Mutational analysis of a minibinder against RNA polymerase subunit sigma-70

The starting design is a helical minibinder of 80 residues, modelled against a largely helical surface of RNA polymerase subunit sigma-70 from Bacteroidota. All structures and mutational effects described here are computed predictions, not measurements.

Target sequence: MNKLTEETFKYIYNKYFDNIRRYLYYRSNDTELSTDIAQEVFIKFWKKDFKYNKKTKSLLYKIASNLFVDYIRKKKNETEYLKEIKFQFKEASLENNLEYKELKENYEKKLARLPEKQRTTFLMHRMENLKYKEIAERLKVSIKTVEKRMSMALSELKKIINYK

Starting design: SRRRRLLDRLDDVVDEIMNALGVLDPDWFDLPPATRRRRIRETIRAARDVLAEADPDDEPIRDYARRLIRILRGALEAVQ

Structure prediction before any mutation:
């Protein structure tokens, strides 16, 4: 029976916080909201005493998606500005590579411009690593609907490169 | 069209860059360095193939492929 220790929690936080925040940013286009909800994700993970295992990544994304949907539904709650916990680590050399930075920014902008249903489906597949059947169950749609949304998302991302 | 198919292949290269360099999936950095190098080299090869197949006069697609190759070479050198 493995309880979540503070050391294990800090490891999980340092590994996944930026990806969870980025996921929420792709869904909301709102930096402050993304940070706030990302912190709530990890507070909830800690308070519920979830175990660290190979399903931890998908659980974090599930919590993030649920908290985001709840926020959209109940917007009247006050949101708190969080004192930023700096998690910036020096990636090897790529963050100083101007061509990479521009490519990443363009990709992220195009991803944020996808229609919401296509963007959500794409993110569930690519960031949460959900299979199409699992996405269909989560969203309460058919597998064919998931396939169509993925195809449309990929088609729109391709237009981004060609259009410049 | 042929030009569209080449662009689709470069889009796949960009997609692999975003997945393989940890932007979409942080588990990338848990992979052994040799595995990361191999995937980067395979992606470079895919971009080079597009460059070789592109119309010699199609500078937009050729320049785009060369840019992606430069990014991938930088990533390859950064793998420890």

Binder helices 1 and 4 gather Val14, Ile17, Met18, Leu68 and Ile71 on a hydrophobic patch formed by target Tyr100, Leu103 and Tyr107. Binder Asp15 and Arg70 form salt bridges with target Arg126 and Glu99, respectively. The loop after helix 1 touches target Arg22 and Met127, and binder Asp25, Asp27 and Asp30 pair with target Lys57 or Lys15. Each mutant is made from, and compared with, the working design, meaning the best design so far.

(1) In the L24W+Y64F mutant, predicted recognition of the target is essentially unchanged. Binder loop residue 24 leaves target Met127 to lie against Leu154 and Lys158, with a backbone hydrogen bond to Arg126. In helix 4, Phe64 meets target Ile161, Asn162 and Tyr163, whereas the tyrosine only grazes Ile161. The binder shifts and draws its Val14 and Ile17 off target Leu103, which may offset the new contacts. Neither mutation is kept.

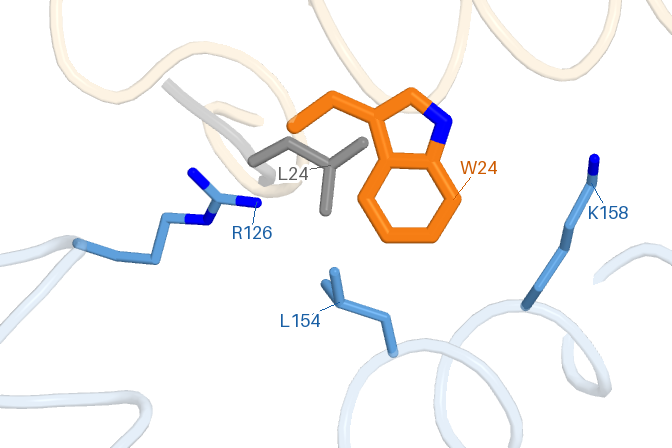
L24W near target Arg126, Leu154 and Lys158, with the old binder laid onto the new pose, the old side chain gray, the new one orange and target residues blue. Dashes in these pictures mark polar contacts in a single prediction; the description keeps to bonds found in a majority of the models.

(2) With A47L+Y64F, interaction with the target is expected to be largely unaffected. Binder residue 47, in helix 3, has no lasting target contact in either form. Phe64 settles against target Leu103, Ile160 and Ile161, and binder Leu7 and Leu10 also reach Ile161, while Val14 loses target Leu103. The added hydrophobic contact brings no clear advantage, and the starting design stays.

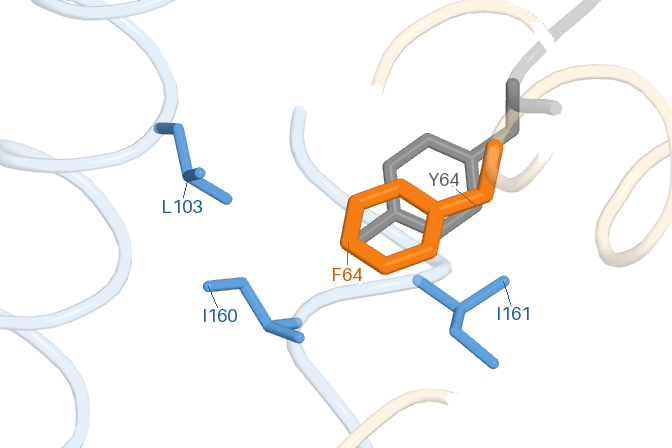
Y64F beside target Leu103, Ile160 and Ile161.

(3) For L7V+L68E, the predicted verdict is a severely impaired binder. In the working design, Leu7 of helix 1 only brushes target Asn162, while Leu68 of helix 4 rests on target Leu103. The mutant cannot be placed reliably and is discarded. Putting a carboxylate against the hydrophobic patch is a plausible cause, although the two mutations are not tested separately.

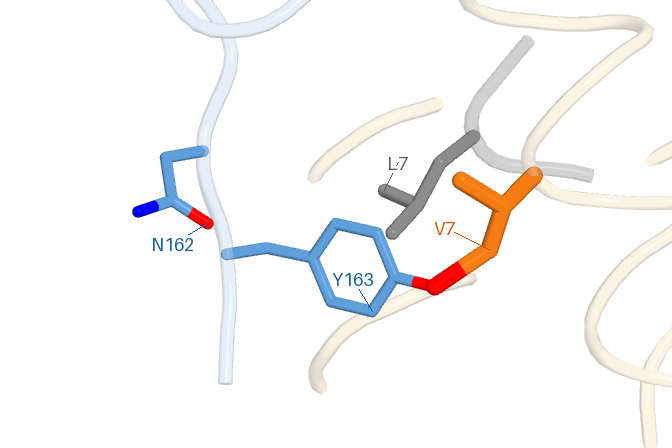
L7V with target Asn162 and Tyr163.

(4) In this binder, L7T+V23I is predicted to reduce binding. The original Val23, in the binder loop, touches target Lys104 and makes a backbone hydrogen bond to target Arg22. A larger side chain might disturb this arrangement, and threonine suits a helix less well than leucine, but the mutant's placement is too uncertain to support either explanation. It is not retained.

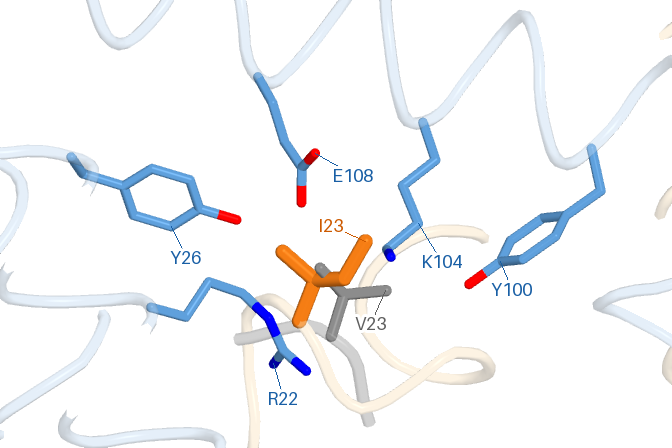
V23I laid onto the earlier design's pose, with target Arg22, Tyr26, Tyr100, Lys104 and Glu108.

(5) As far as modelled binding goes, F29V+R70L is detrimental. Binder Phe29, in helix 2, scarcely reaches target Glu91, whereas Arg70, in helix 4, makes a salt bridge to target Glu99 that leucine cannot form. That loss may contribute, but no dependable pose emerges from which to judge. The working design is unchanged.

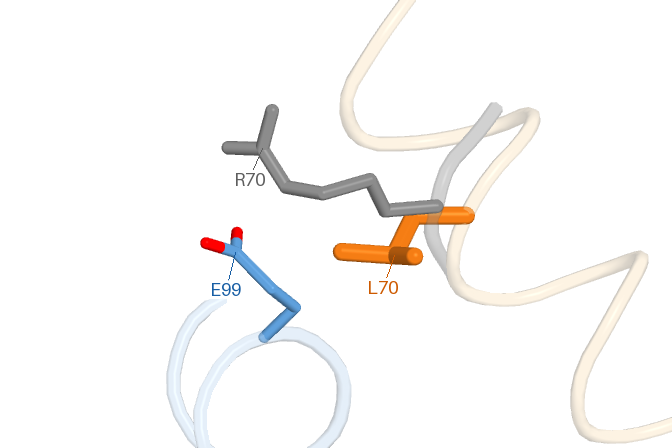
R70L with target Glu99.

(6) In the D15W+V23L mutant, predicted recognition is poorer. Binder residue 15, in helix 1, trades its salt bridge with target Arg126 for packing against Leu154 and Lys158. Binder residue 23 moves from target Arg22 and Lys104 to Tyr107 and Phe122. As the binder shifts, its Val14 and Ile17 leave target Leu103. The new packing apparently fails to repay these losses, and the mutant is dropped.

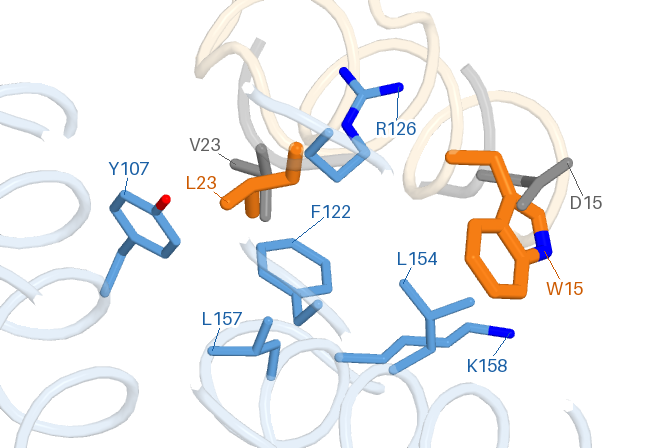
V23L and D15W near target Tyr107, Phe122, Arg126, Leu154 and Lys158, with the old binder laid onto the new pose.

(7) With R4E+L68M, interaction is expected to be disfavoured. Binder residue 4, early in helix 1, has no stable target partner before or after. Residue 68 switches from target Leu103 to Ile161, and the shifted pose also separates binder Val14 and Ile17 from Leu103. Leucine may hold this cluster together better than the more flexible methionine. Neither mutation is carried forward.

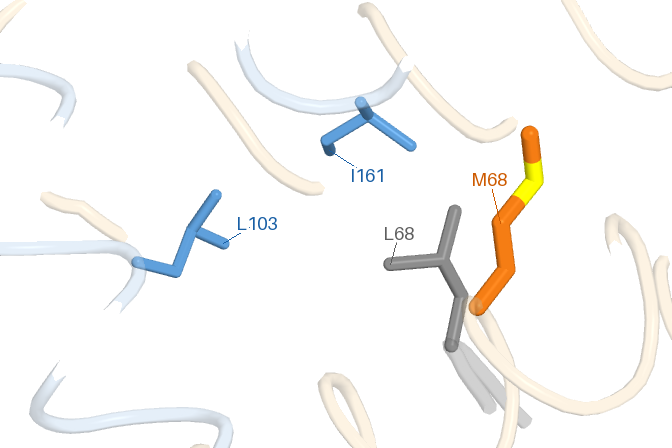
L68M with target Leu103 and Ile161.

(8) For Y64F+A78D, the predicted verdict is a roughly equivalent binder. Phe64 again meets target Ile161, Asn162 and Tyr163. Near the end of helix 4, Ala78 only skims target Ala92 and Ser93, whereas Asp78 contacts Tyr100 and forms a salt bridge with Lys104 of the target. These contacts belong to a different pose, so they cannot be read as simple additions. The starting design remains in place.

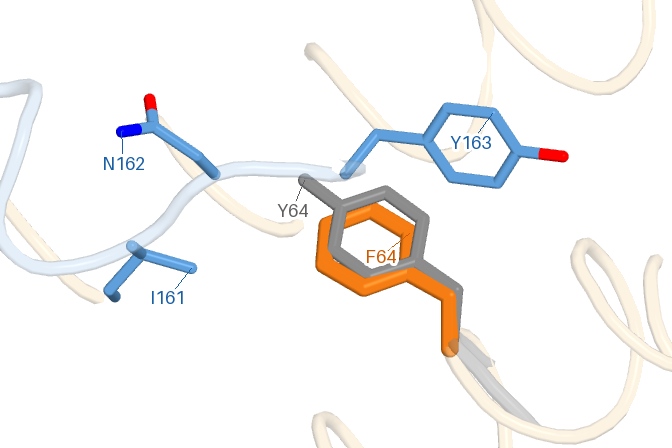
Y64F near target Ile161, Asn162 and Tyr163, with the old binder laid onto the new pose.

(9) In this binder, D11F+L21F is predicted to boost binding. Both sites are in helix 1. Asp11 lies against target Lys158, but Phe11 extends across target Tyr107, Leu154, Leu157, Lys158 and Ile160, a mostly nonpolar surface that probably suits a ring better than a carboxylate. Phe21 firms up a marginal contact with target Leu94, and binder Leu10 and Val14 gain target Ile161 and Ile160, respectively. Either mutation may contribute, and the pair enters the working design.

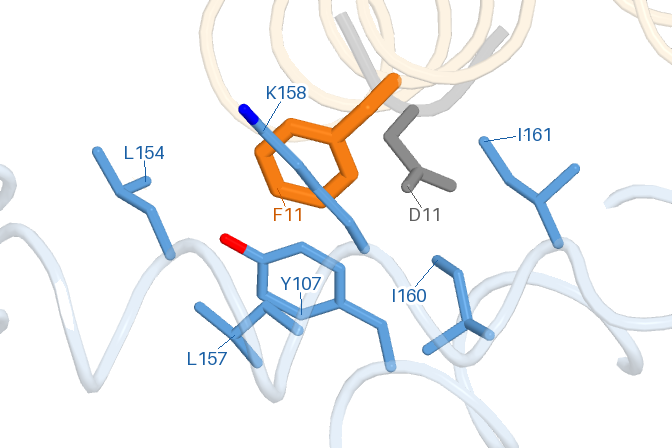
D11F among target Tyr107, Leu154, Leu157, Lys158, Ile160 and Ile161.

(10) As far as modelled binding goes, R70K+A75W is about neutral. In helix 4, Lys70 loses the arginine's salt bridge to target Glu99, but binder Arg67 takes up that pairing, perhaps compensating. Despite its bulk, Trp75 only grazes target Leu94, as the alanine does. The mutations are not adopted.

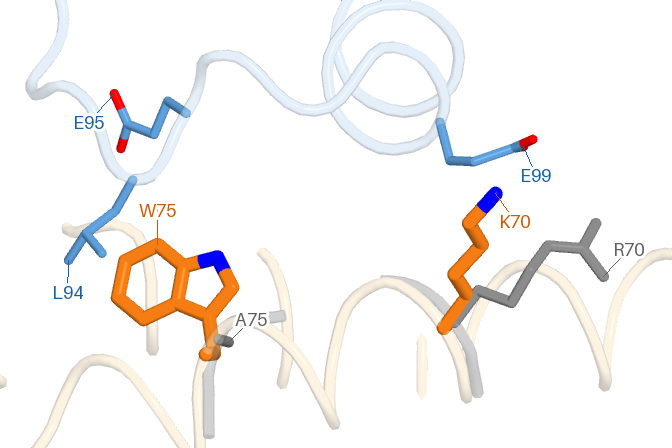
R70K and A75W with target Leu94, Glu95 and Glu99.

(11) In the L24W+L31E+Y64F mutant, predicted recognition is better. Trp24 keeps the leucine's contacts with target Tyr107 and Met127, and its broad ring adds Phe122 and Arg126. Binder residue 64 retains target Ile161 and exchanges Ile160 for Leu103, while loop residue 31 makes no steady contact in either form. L24W+Y64F gives no gain in mutant 1, so the difference may reflect the presence of Phe11 and Phe21, or an indirect effect of Glu31. All three mutations join the working design.

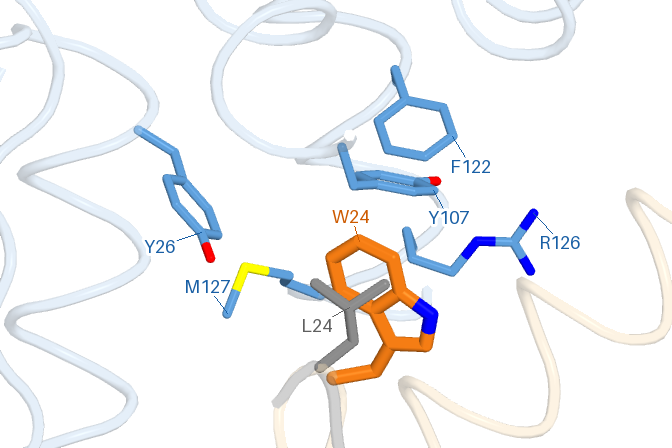
L24W with target Tyr26, Tyr107, Phe122, Arg126 and Met127.

(12) With L10F+D27S+R67E, interaction is expected to be disfavoured. In helix 2, Asp27 bridges target Lys15 and Lys57 and hydrogen-bonds to Tyr16, whereas Ser27 keeps only the hydrogen bond. Glu67, in helix 4, hydrogen-bonds to target Tyr163 but places an acid beside target Glu99. These electrostatic costs probably outweigh the new contact between Phe10, in helix 1, and target Ile161. The mutant is set aside.

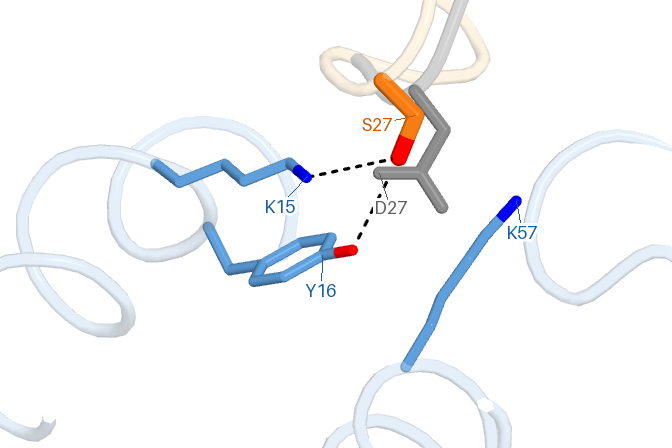
D27S with target Lys15, Tyr16 and Lys57.

(13) For D15F+D27F, the predicted verdict is an impaired binder. Phe15 lies against target Phe122, Arg126 and Met127 but cannot keep the salt bridge to Arg126. Phe27 leaves target Lys15, Tyr16 and Lys57 for Arg21, Tyr25 and Thr31. The pose shifts, and binder Gly22 and Val23 lose their backbone hydrogen bonds to target Asn19. Aromatic packing seems a poor substitute for these charge pairs, and both aspartates stay.

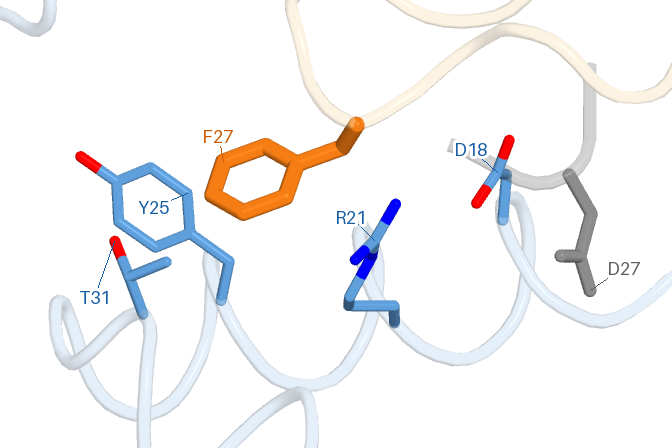
D27F near target Asp18, Arg21, Tyr25 and Thr31, with the old binder laid onto the new pose.

(14) In this binder, R4V+D15T+F21D is predicted to reduce binding. Residue 4 still lacks a steady partner. Thr15 stays against target Arg126, with a backbone hydrogen bond in place of the salt bridge. Asp21 hydrogen-bonds to target Tyr100 but puts a charge where a ring had packed. Binder Phe11 also loses target Ile160, and Asp25 its bridge to target Lys57. The cost may be spread over several sites, and none of the mutations is kept.

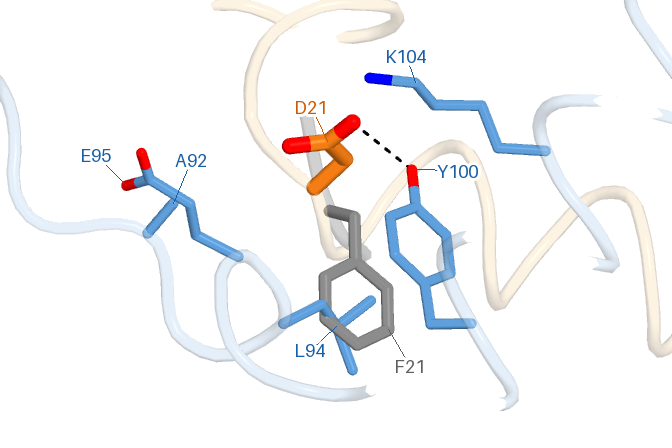
F21D with target Ala92, Leu94, Glu95, Tyr100 and Lys104.

(15) As far as modelled binding goes, F11D+W24L is strongly detrimental. With both starting residues restored, the binder takes a different pose. Asp11 holds none of the phenylalanine's contacts around target Leu154 and Leu157. Leu24 merely brushes target Arg126 and Leu154, giving up the tryptophan's packing with Tyr107, Phe122 and Met127. The two aromatic residues appear jointly to anchor the working design, which retains them.

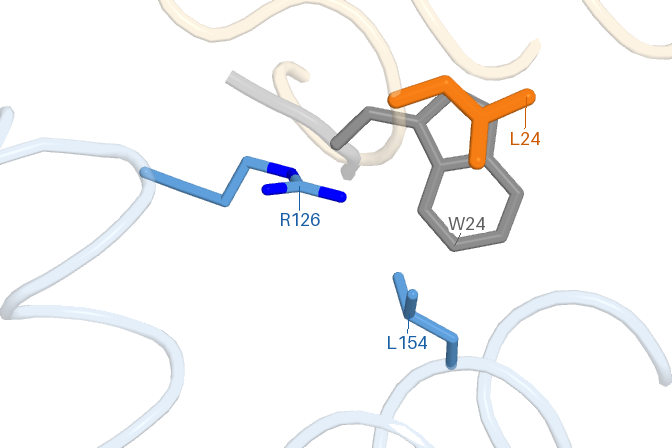
W24L near target Arg126 and Leu154, with the old binder laid onto the new pose.

(16) In the L7R+R70Y mutant, predicted recognition is better. Arg7 preserves the leucine's contact with target Ile161, presumably through its aliphatic stem, and Tyr70 lies against target Glu99 without the former salt bridge. Elsewhere, binder Asp8 reaches target Lys158 and Asp25 hydrogen-bonds to target Asn129, although Arg67 approaches the like charge of target Lys164. Contacts at the mutated sites do not readily explain the gain. This mutant becomes the working design.

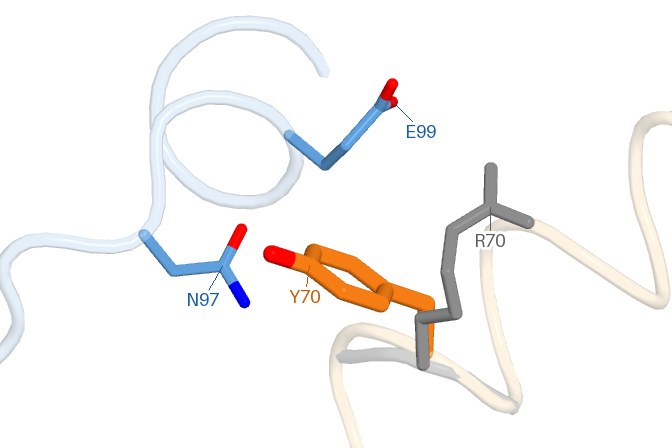
R70Y with target Asn97 and Glu99.

(17) With D25N+D30Q, interaction is expected to be disfavoured. In the loop, Asn25 gives up the salt bridge to target Lys57 and the hydrogen bond to Asn129. In helix 2, Gln30 still touches target Lys15 but no longer pairs with its charge. Because both replacements remain polar, the result suggests that negative charge matters at one or both sites. The aspartates are retained.

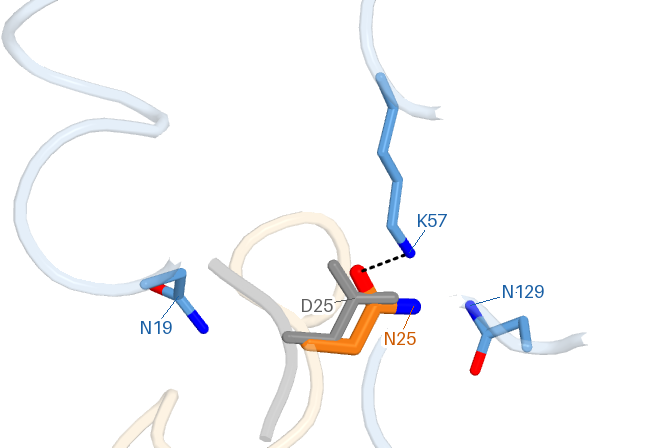
D25N with target Asn19, Lys57 and Asn129.

(18) For R67A+Y70R, the predicted verdict is a roughly equivalent binder. Ala67 loses the salt bridge to target Glu99 and the hydrogen bond to Tyr163, but also removes a positive charge from beside target Lys164. Arg70 restores a bridge to Glu99, so the effects may cancel. The working design is unchanged.

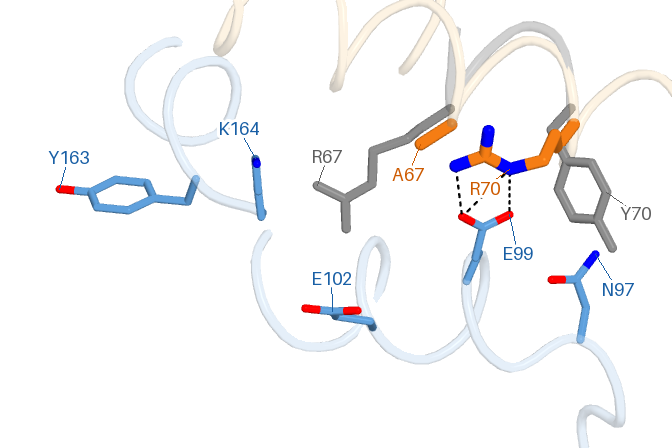
R67A and Y70R with target Asn97, Glu99, Glu102, Tyr163 and Lys164.

The best design overall is mutant 16, which carries L7R+D11F+L21F+L24W+L31E+Y64F+R70Y. Its interface is modelled with confidence, and it is predicted to bind far better than the starting design.

Final design: SRRRRLRDRLFDVVDEIMNAFGVWDPDWFDEPPATRRRRIRETIRAARDVLAEADPDDEPIRDFARRLIYILRGALEAVQ

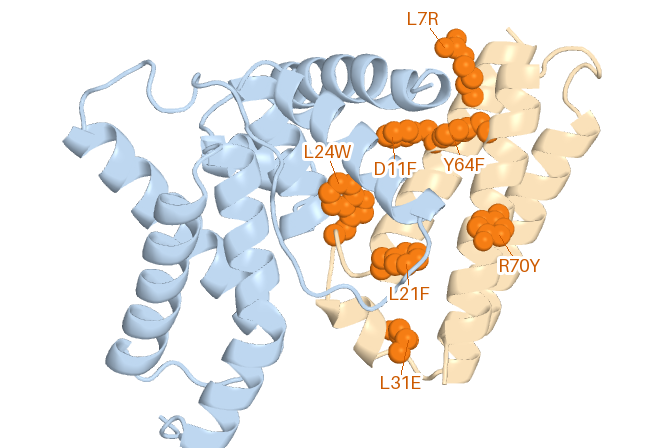
The whole final complex, with the target pale blue, the binder pale orange and side chains that differ from the start shown as orange spheres.

The predictions favour a binder with large aromatic side chains at positions 11 and 24. Phe11 covers target Leu154, Leu157 and Ile160, Trp24 covers target Phe122, Arg126 and Met127, and both meet target Tyr107. Alongside them, nonpolar residues at binder positions 14, 17, 18, 21, 64, 68 and 71 cover the patch around target Tyr100, Leu103 and Tyr107.

Around this core, the predictions favour acids facing the target's basic residues: binder Asp15 against Arg126, and binder Asp25, Asp27 and Asp30 against Lys57 and Lys15. Valine suits binder position 23, where the loop makes backbone hydrogen bonds to target Asn19 and Arg22. The edge near target Glu99 is more tolerant, accepting an arginine partner from either binder position 67 or 70.

The changes to avoid are removing both aromatic anchors, replacing those acids with neutral or bulky residues, enlarging Val23, replacing Leu68 with glutamate or methionine, and putting an acid at binder position 21 or 67. Each occurs only in combination with another mutation, so the share of the predicted loss due to any one position remains an inference.